The surface that this 90-residue minibinder covered on its target, an S-adenosyl-L-methionine-dependent methyltransferase from Aspergillus, consisted mostly of loops, with short helical stretches beside them. All structures and effects described here were predicted by modelling, and none was tested by experiment.

Target sequence: MEEDPETTLQRLTTQLTTTPQAFPTCCLSLSTPLLETLAALLPKKPNYTLSIGSGSGLLEALLTHNHPTLQIEGVEVNPTVNRYIAEQDMHVVTGTWDLLSWRVPGAKAWMFVYPREPKLVERYIETFGEGGVVEVILWLGPRADWGDYVGCFEGRGFGVERVVGVEGGLEGFEMLAVVGRVGSSG

Starting binder sequence: MKELTEEQKEYLESFESHEEYAELMRSGKMHPRAAYYYFKDKVRERFGSEELSEFLRKIYKKELRELKKEYSEKGLDEEFDIFFGGDLDE

A model of the two together, with the target as the first chain:
């Protein structure tokens, strides 16, 4: 029978290694260094992160399990895909193009993990980004898709601060783009 | 779109490439979407080009249709549509 979510999180916390490992319920390969890389980039409570298109929630739940000072909330169209994020931390939008307008304006960080639609990313940035409070945006996905997304972040008050690969615990075909506000720290 | 070279066509139509891709897609060890990108990267390494994207996308869609049949046999049509449905719309 299927292992319950909390038992899975506890087991993976101790079993992940420096080598990225694939899971059928998570597009992104996971490793201990990756969780540490992400935790170092994300704001601590009372600030929070929205993971837009959180899927099963495995990555997000592992992050908060390993780093309870983080608040990470998921956004999905269909809540039944979520297995690992606590119900109170999940947000449901009514359609693929619907934006989570009540919670996004207060989020200091956004994550997009294996997003399907560059135009949705673009809409979040156009609607809530330039004049808002978000300070870091993380894009995690295959290197092959990055060309479709990089334009979402250019010339809109944000810039790509760095691209992280295997040195940050990712698979070779995957990447992390760390996006920040242009001139916000100056 | 660039034409595929004979080497590229031969590799993509070979039993080895189909077996490798099918194994990645259906193994239950990796999310099928991630498996697609893993396979795409292996092809890029071999040929130094990503010009094969349309051909690889056709193969991906073929394997997804087979996976859809498996999900349907298990009564998981809704789950398939949630995780992969958009990938078959084109």
């Amino acid at each position: 029978m299927e292992e319950d979510p909390e038992t899975t999180l506890q087991r993976l916390t101790t079993q992940l290694t420096t080598t990225p490992q694939a899971f059928p319920t998570c597009c992104l390969s996971l490793s201990t260094p990756l969780l540490e890389t992400l935790a170092a980039l994300l704001p601590k409570k009372p600030n929070y992160t929205l993971s837009i298109g959180s899927g099963s929630g495995l990555l997000e739940a592992l992050l908060t399990h390993n780093h309870p000072t983080l608040q990470i909330e998921g956004v999905e169209v269909n809540p039944t895909v979520n297995r690992y994020i606590a119900e109170q931390d999940m947000h449901v939008v009514t359609g693929t193009w619907d934006l989570l307008s009540w919670r996004v304006p207060g989020a200091k960080a956004w994550m997009f993990v294996y997003p399907r639609e560059p135009k949705l990313v673009e809409r979040y940035i156009e609607t809530f980004g330039e004049g808002g409070v978000v300070e870091v945006i993380l894009w995690l996905g295959p290197r092959a898709d990055w060309g479709d997304y990089v334009g979402c972040f250019e010339g809109r008050g944000f810039g790509v601060e760095r691209v992280v690969g295997v040195e940050g615990g990712l698979e070779g075909f995957e990447m992390l783009a760390v996006v920040g506000r242009v001139g916000s720290s100056g | 779109m660039k034409e595929l070279t004979e080497e590229q066509k031969e590799y993509l139509e070979s039993f080895e490439s189909h077996e490798e891709y099918a194994e990645l897609m259906r193994s239950g060890k990796m999310h099928p979407r991630a498996a697609y990108y893993y396979f795409k990267d292996k092809v890029r390494e071999r040929f130094g080009s990503e010009e094969l994207s349309e051909f690889l996308r056709k193969i991906y869609k073929k394997e997804l249709r087979e996976l859809k049949k498996e999900y349907s046999e298990k009564g998981l049509d809704e789950e398939f549509d949630i995780f992969f449905g958009g990938d078959l719309d084109e």

Binder M30 and H31 lay along the target loop from A22 to C27. Helix 3 of the binder faced target Y114, P142, A144, D145 and F173, while helix 5 reached target V81 and R116.

## Variant 1: K29L/M30V

In the binder loop, K29 grazed target A22, F23 and P24, and M30 rested on target A22. K29L/M30V ranked far worse than the start and could not be placed reliably on the target. A short, branched valine may have suited the loop poorly, although the two edits were not separated.

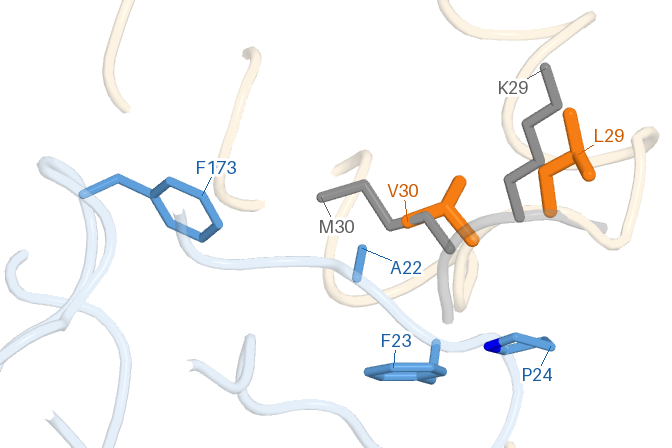
K29L/M30V is overlaid on the earlier pose near target A22, F23, P24 and F173, with old side chains gray, new ones orange and target residues blue. Only one of the repeated predictions is pictured each time, with dashes for its possible hydrogen bonds; some don't hold up in repeat predictions, and the text doesn't count them.

## Variant 2: Y38K/G86E

Binder Y38 lay against target F173, and G86 in helix 5 only brushed target R116. Y38K/G86E was predicted to be neutral and was not kept. K38 maintained the F173 contact, probably through its hydrocarbon stem, and E86 formed a salt bridge with R116. A new charge pair thus did not guarantee a better design.

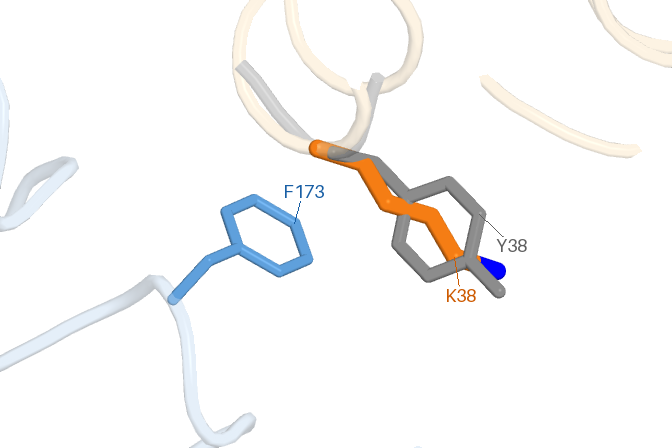
Y38K is shown beside target F173.

## Variant 3: Y38K/S53D/I59L

The edit at binder Y38, next to target F173, was combined with two in helix 4, where S53 and I59 had no lasting target contact. Predicted affinity increased, and Y38K/S53D/I59L became the best design so far. K38 still touched F173, while D53 and L59 stayed outside the interface. The contacts did not explain the gain, which may have arisen within the binder's own fold.

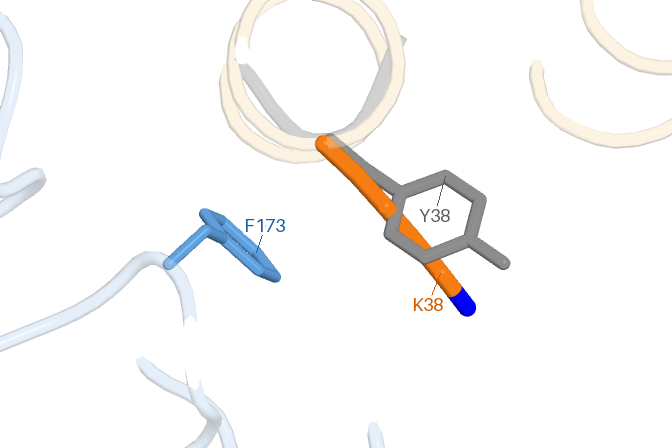
Y38K is drawn with target F173.

## Variant 4: H31V/A34W

Binder H31 shared a backbone hydrogen bond with target F23 and leaned on target P24 and C27; binder A34 also touched C27. H31V/A34W was expected to reduce affinity greatly, and no dependable binding arrangement emerged. Tryptophan may have been too large for the space beside C27, and valine may have disturbed the backbone pairing.

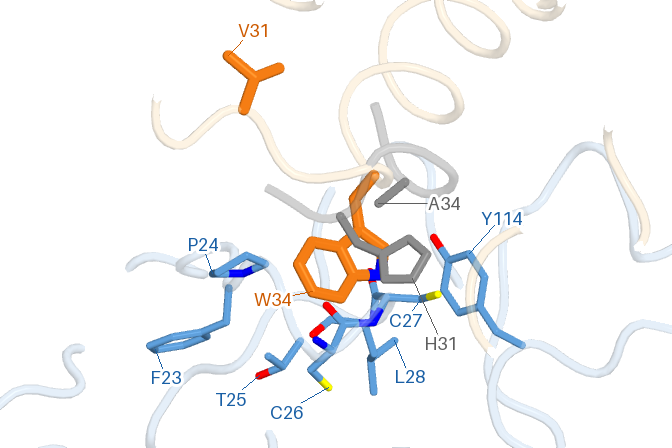
H31V/A34W is superimposed on the earlier pose near target F23 to L28 and Y114.

## Variant 5: Y37E/K38R/I82M

Binder Y37 sat among target Y114, P142, A144, D145 and F173, hydrogen bonding to D145. Binder K38 touched target F173, and I82 touched target V81. Y37E/K38R/I82M was predicted to be strongly deleterious, leaving the binder's position uncertain. Glutamate would have removed an aromatic ring and put negative charge beside D145, a plausible cause among the three edits.

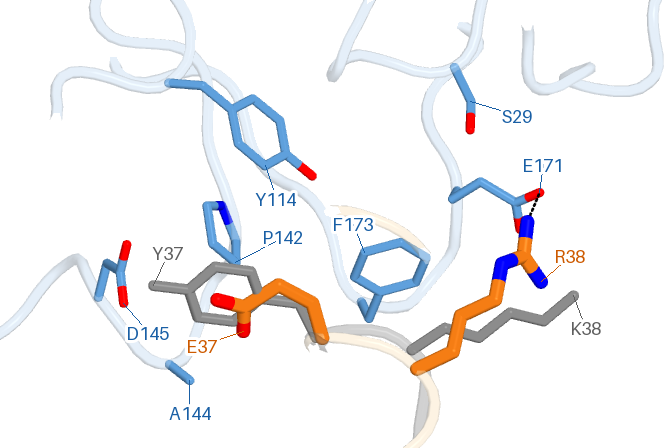
Y37E and K38R appear with target residues including Y114, P142, D145, E171 and F173.

## Variant 6: K29F/M30K/Y37R

Binder K29 skimmed target A22 to P24, M30 now touched both target A22 and F173, and Y37 occupied its site by target Y114 and D145. With K29F/M30K/Y37R, predicted affinity decreased sharply, and the model found no convincing complex. Placing charges at two largely nonpolar contacts may have been costly, whatever F29 contributed.

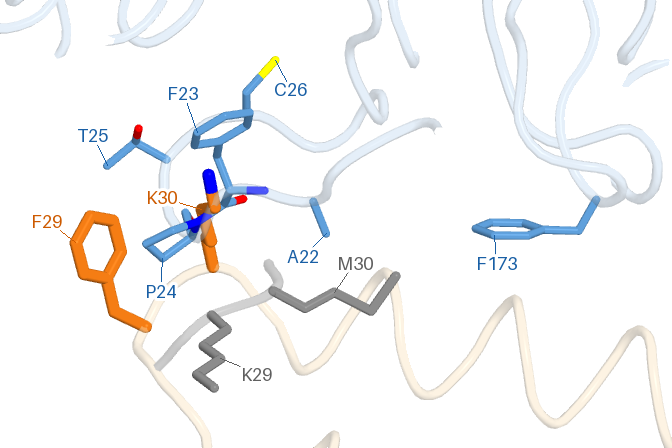
K29F and M30K are overlaid on the earlier pose near target A22 to C26 and F173.

## Variant 7: G28L/Y37R

Binder G28 made only glancing contact with target P24, whereas Y37 held its ring contacts and its hydrogen bond to target D145. G28L/Y37R ranked far worse, with no reliable placement. Arginine could in principle have paired with D145, but probably could not replace the ring. Losing a flexible glycine may also have strained the binder loop.

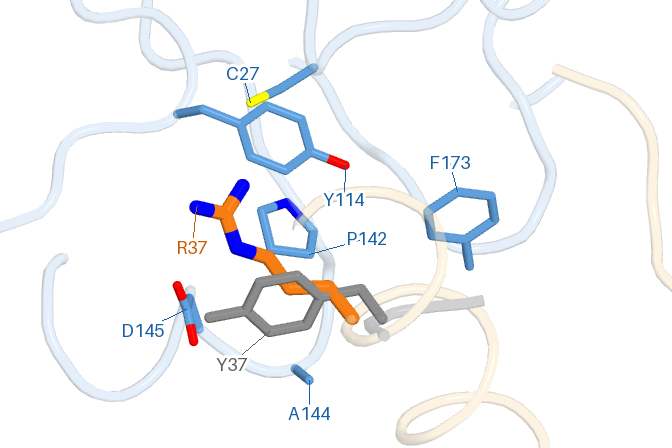
Y37R is laid over the earlier pose among target C27, Y114, P142, A144, D145 and F173.

## Variant 8: G28R/H31I/E78L

Binder G28 bordered target P24, H31 paired with the backbone of target F23 and touched P24 and C27, and E78 had no steady partner on the target. G28R/H31I/E78L was predicted to bind far more weakly, and its orientation was unresolved. As in variant 4, a beta-branched residue had replaced H31, suggesting a poor fit against the target loop, though neither variant isolated that edit.

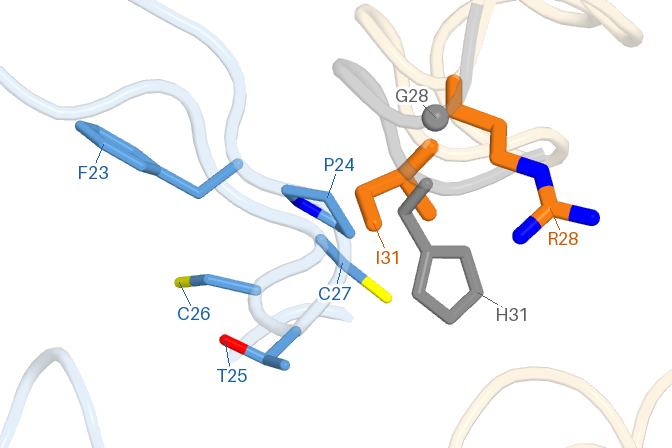
G28R and H31I are shown along target F23 to C27.

## Variant 9: R33N/D41L

Binder R33 lay against target C27 and Y114 and hydrogen bonded to the backbone of Y114 and P115, despite the nearby positive charge of target R116. Binder D41 touched target F173. A large loss of affinity was predicted for R33N/D41L, which gave no trustworthy complex. Asparagine was probably too short to reach the same backbone groups, but the leucine may have shared responsibility.

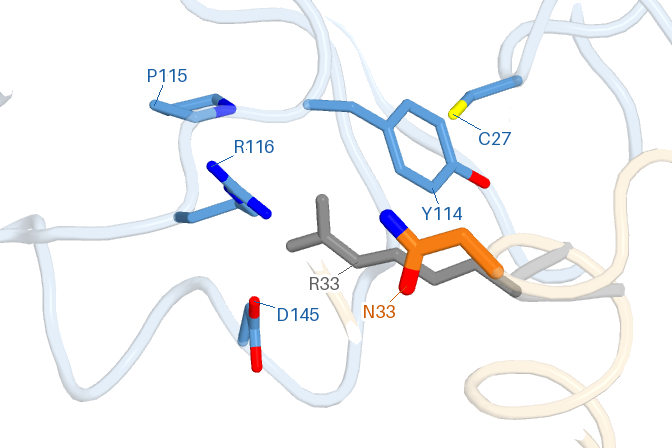
R33N is drawn with target C27, Y114, P115, R116 and D145.

## Variant 10: F84Y/G86E

In binder helix 5, F84 and G86 each scarcely reached target R116. F84Y/G86E was predicted to bind more tightly, and both edits joined those of variant 3 in the best design so far. Y84 hydrogen bonded to the backbone of target P24, while E86 lay against R116 and formed a salt bridge with it. Binder H31, I82 and F83 also gained contacts with target T25, T80 and V81, respectively. Because G86E had been part of a neutral variant, the new hydroxyl was an attractive explanation, but the backgrounds differed and the edits may have acted together.

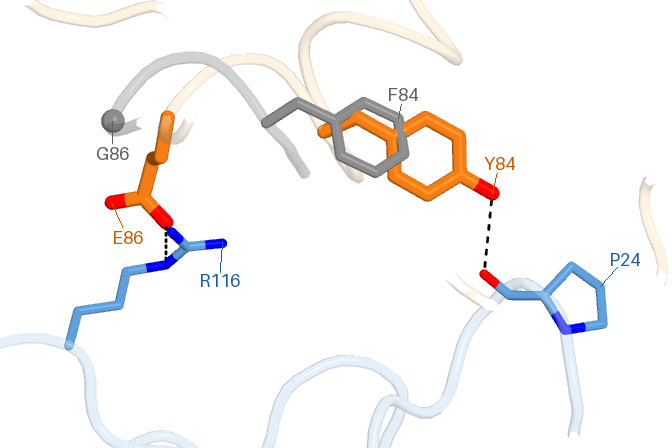
F84Y/G86E is shown with target P24 and R116.

## Variant 11: K38S/I82Q

Binder K38 touched target F173, and I82 covered T80 and V81 on a target helix. K38S/I82Q ranked worse than variant 10. S38 still touched F173, and Q82 kept the V81 contact while hydrogen bonding to T80. Elsewhere, however, hydrogen bonds from binder K29 to target F23 and from binder R33 to target P115 disappeared, as did the contact of binder H31 with target T25. Reducing nonpolar surface may have loosened the fit more widely.

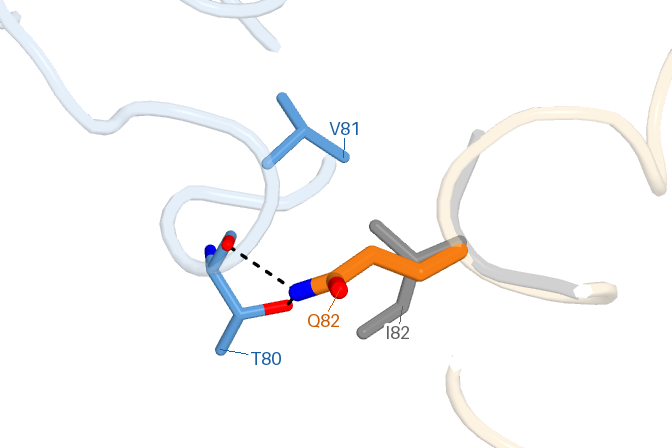
I82Q appears beside target T80 and V81.

## Variant 12: Y37W/K38R/R44N

Along binder helix 3, Y37 filled its site by target D145 and F173, K38 touched F173, and R44 rested on target A144. Y37W/K38R/R44N was expected to reduce affinity substantially. W37 retained most of the tyrosine's neighbours but lost F173 and the D145 hydrogen bond, and N44 hardly reached A144. Binder K29, M30 and H31 also lost contacts. New salt bridges, from binder R38 to target E171 and binder E79 to target R83, apparently could not compensate for the poorer fit.

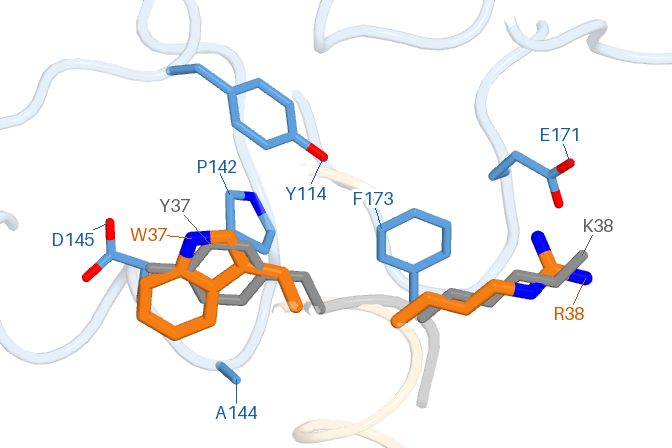
Y37W and K38R are drawn among target Y114, P142, A144, D145, E171 and F173.

## Variant 13: Q8V/S72A

Neither Q8 in binder helix 1 nor S72 in helix 4 made sustained contact with the target. Q8V/S72A left predicted affinity about the same and was not carried forward. The new side chains also lacked target partners, consistent with that outcome.

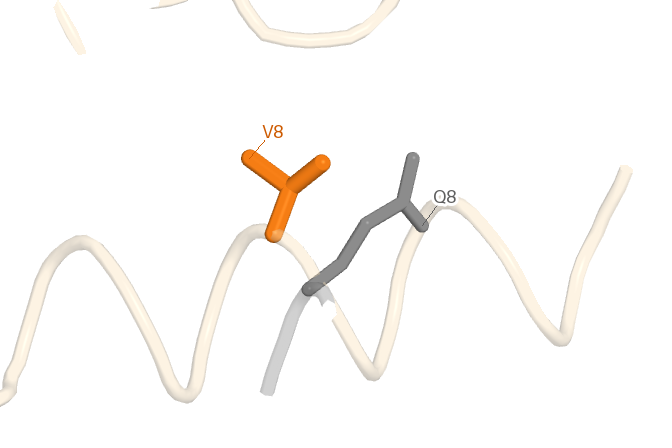
Q8V is shown with no target residue near enough to draw.

## Variant 14: K29F/F83D

Binder K29 shared a backbone hydrogen bond with target F23, and binder F83 nestled against target T25, V81 and R83. Predicted affinity decreased greatly with K29F/F83D. The binder adopted a different pose, in which F29 touched target V81 and D83 had no stable contact. Losing the ring at binder position 83 may have released helix 5, or the new ring may have favored another orientation.

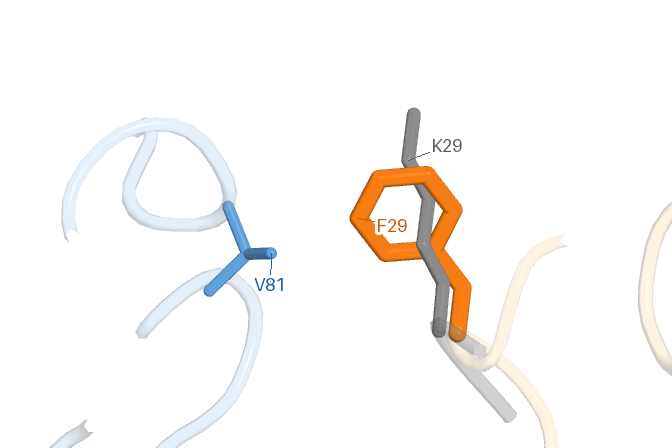
K29F is shown near target V81, with the old binder superimposed on the new pose.

## Variant 15: Y21F/F39R

Binder Y21 in helix 2 and F39 in helix 3 had no persistent target contacts. Y21F/F39R ranked better than variant 10, and both edits were kept. Neither new residue engaged the target, so the contacts offered no explanation; an effect on the binder's fold or overall charge was possible.

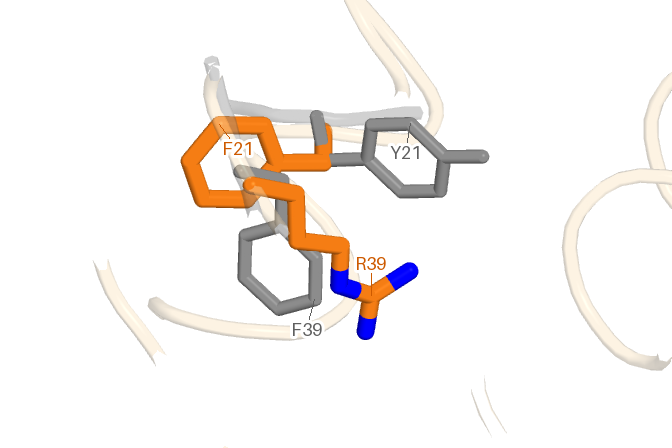
Y21F/F39R is shown with no target residue within drawing range.

## The resulting design

Variant 15 was the best overall and ranked far better than the start, with a confidently predicted interface. It carried Y21F/Y38K/F39R/S53D/I59L/F84Y/G86E.

Final binder sequence: MKELTEEQKEYLESFESHEEFAELMRSGKMHPRAAYYKRKDKVRERFGSEELDEFLRKLYKKELRELKKEYSEKGLDEEFDIFYGEDLDE

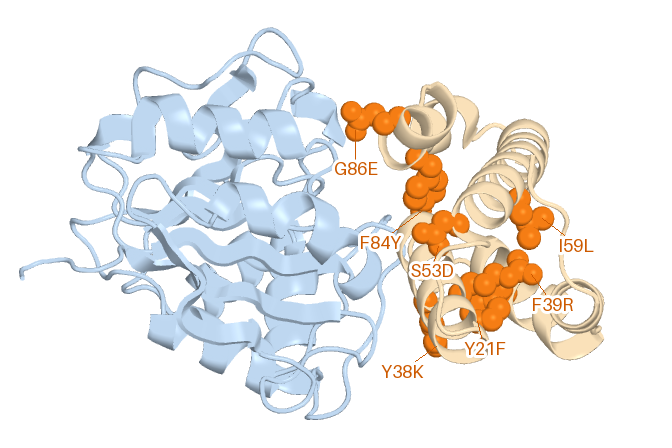
The final complex has the target in pale blue, the binder in pale orange and side chains that differ from the start as orange spheres.

Since every variant combined edits, preferences at single positions remained inferences. In binder helix 3, the predictions favored a long hydrogen bond donor, R33, for the backbone of target Y114 and P115, and a small A34 against target C27. Binder Y37 supplied both a ring for the site by target Y114 and F173 and a hydroxyl for target D145, while position 38 tolerated tyrosine or lysine. In the binder loop, the favored designs kept flexible G28, K29, nonpolar M30 and H31 along target A22 to C27.

In binder helix 5, the predictions favored hydrophobic I82 and F83 over target V81, a Y84 hydroxyl for the backbone of target P24, and acidic E86 and D87 beside target R116. They argued against charged replacements at binder positions 30, 37 and 83, beta-branching at 31, a short side chain at 33, tryptophan at 34 or 37, and new polar contacts gained at the expense of the existing fit.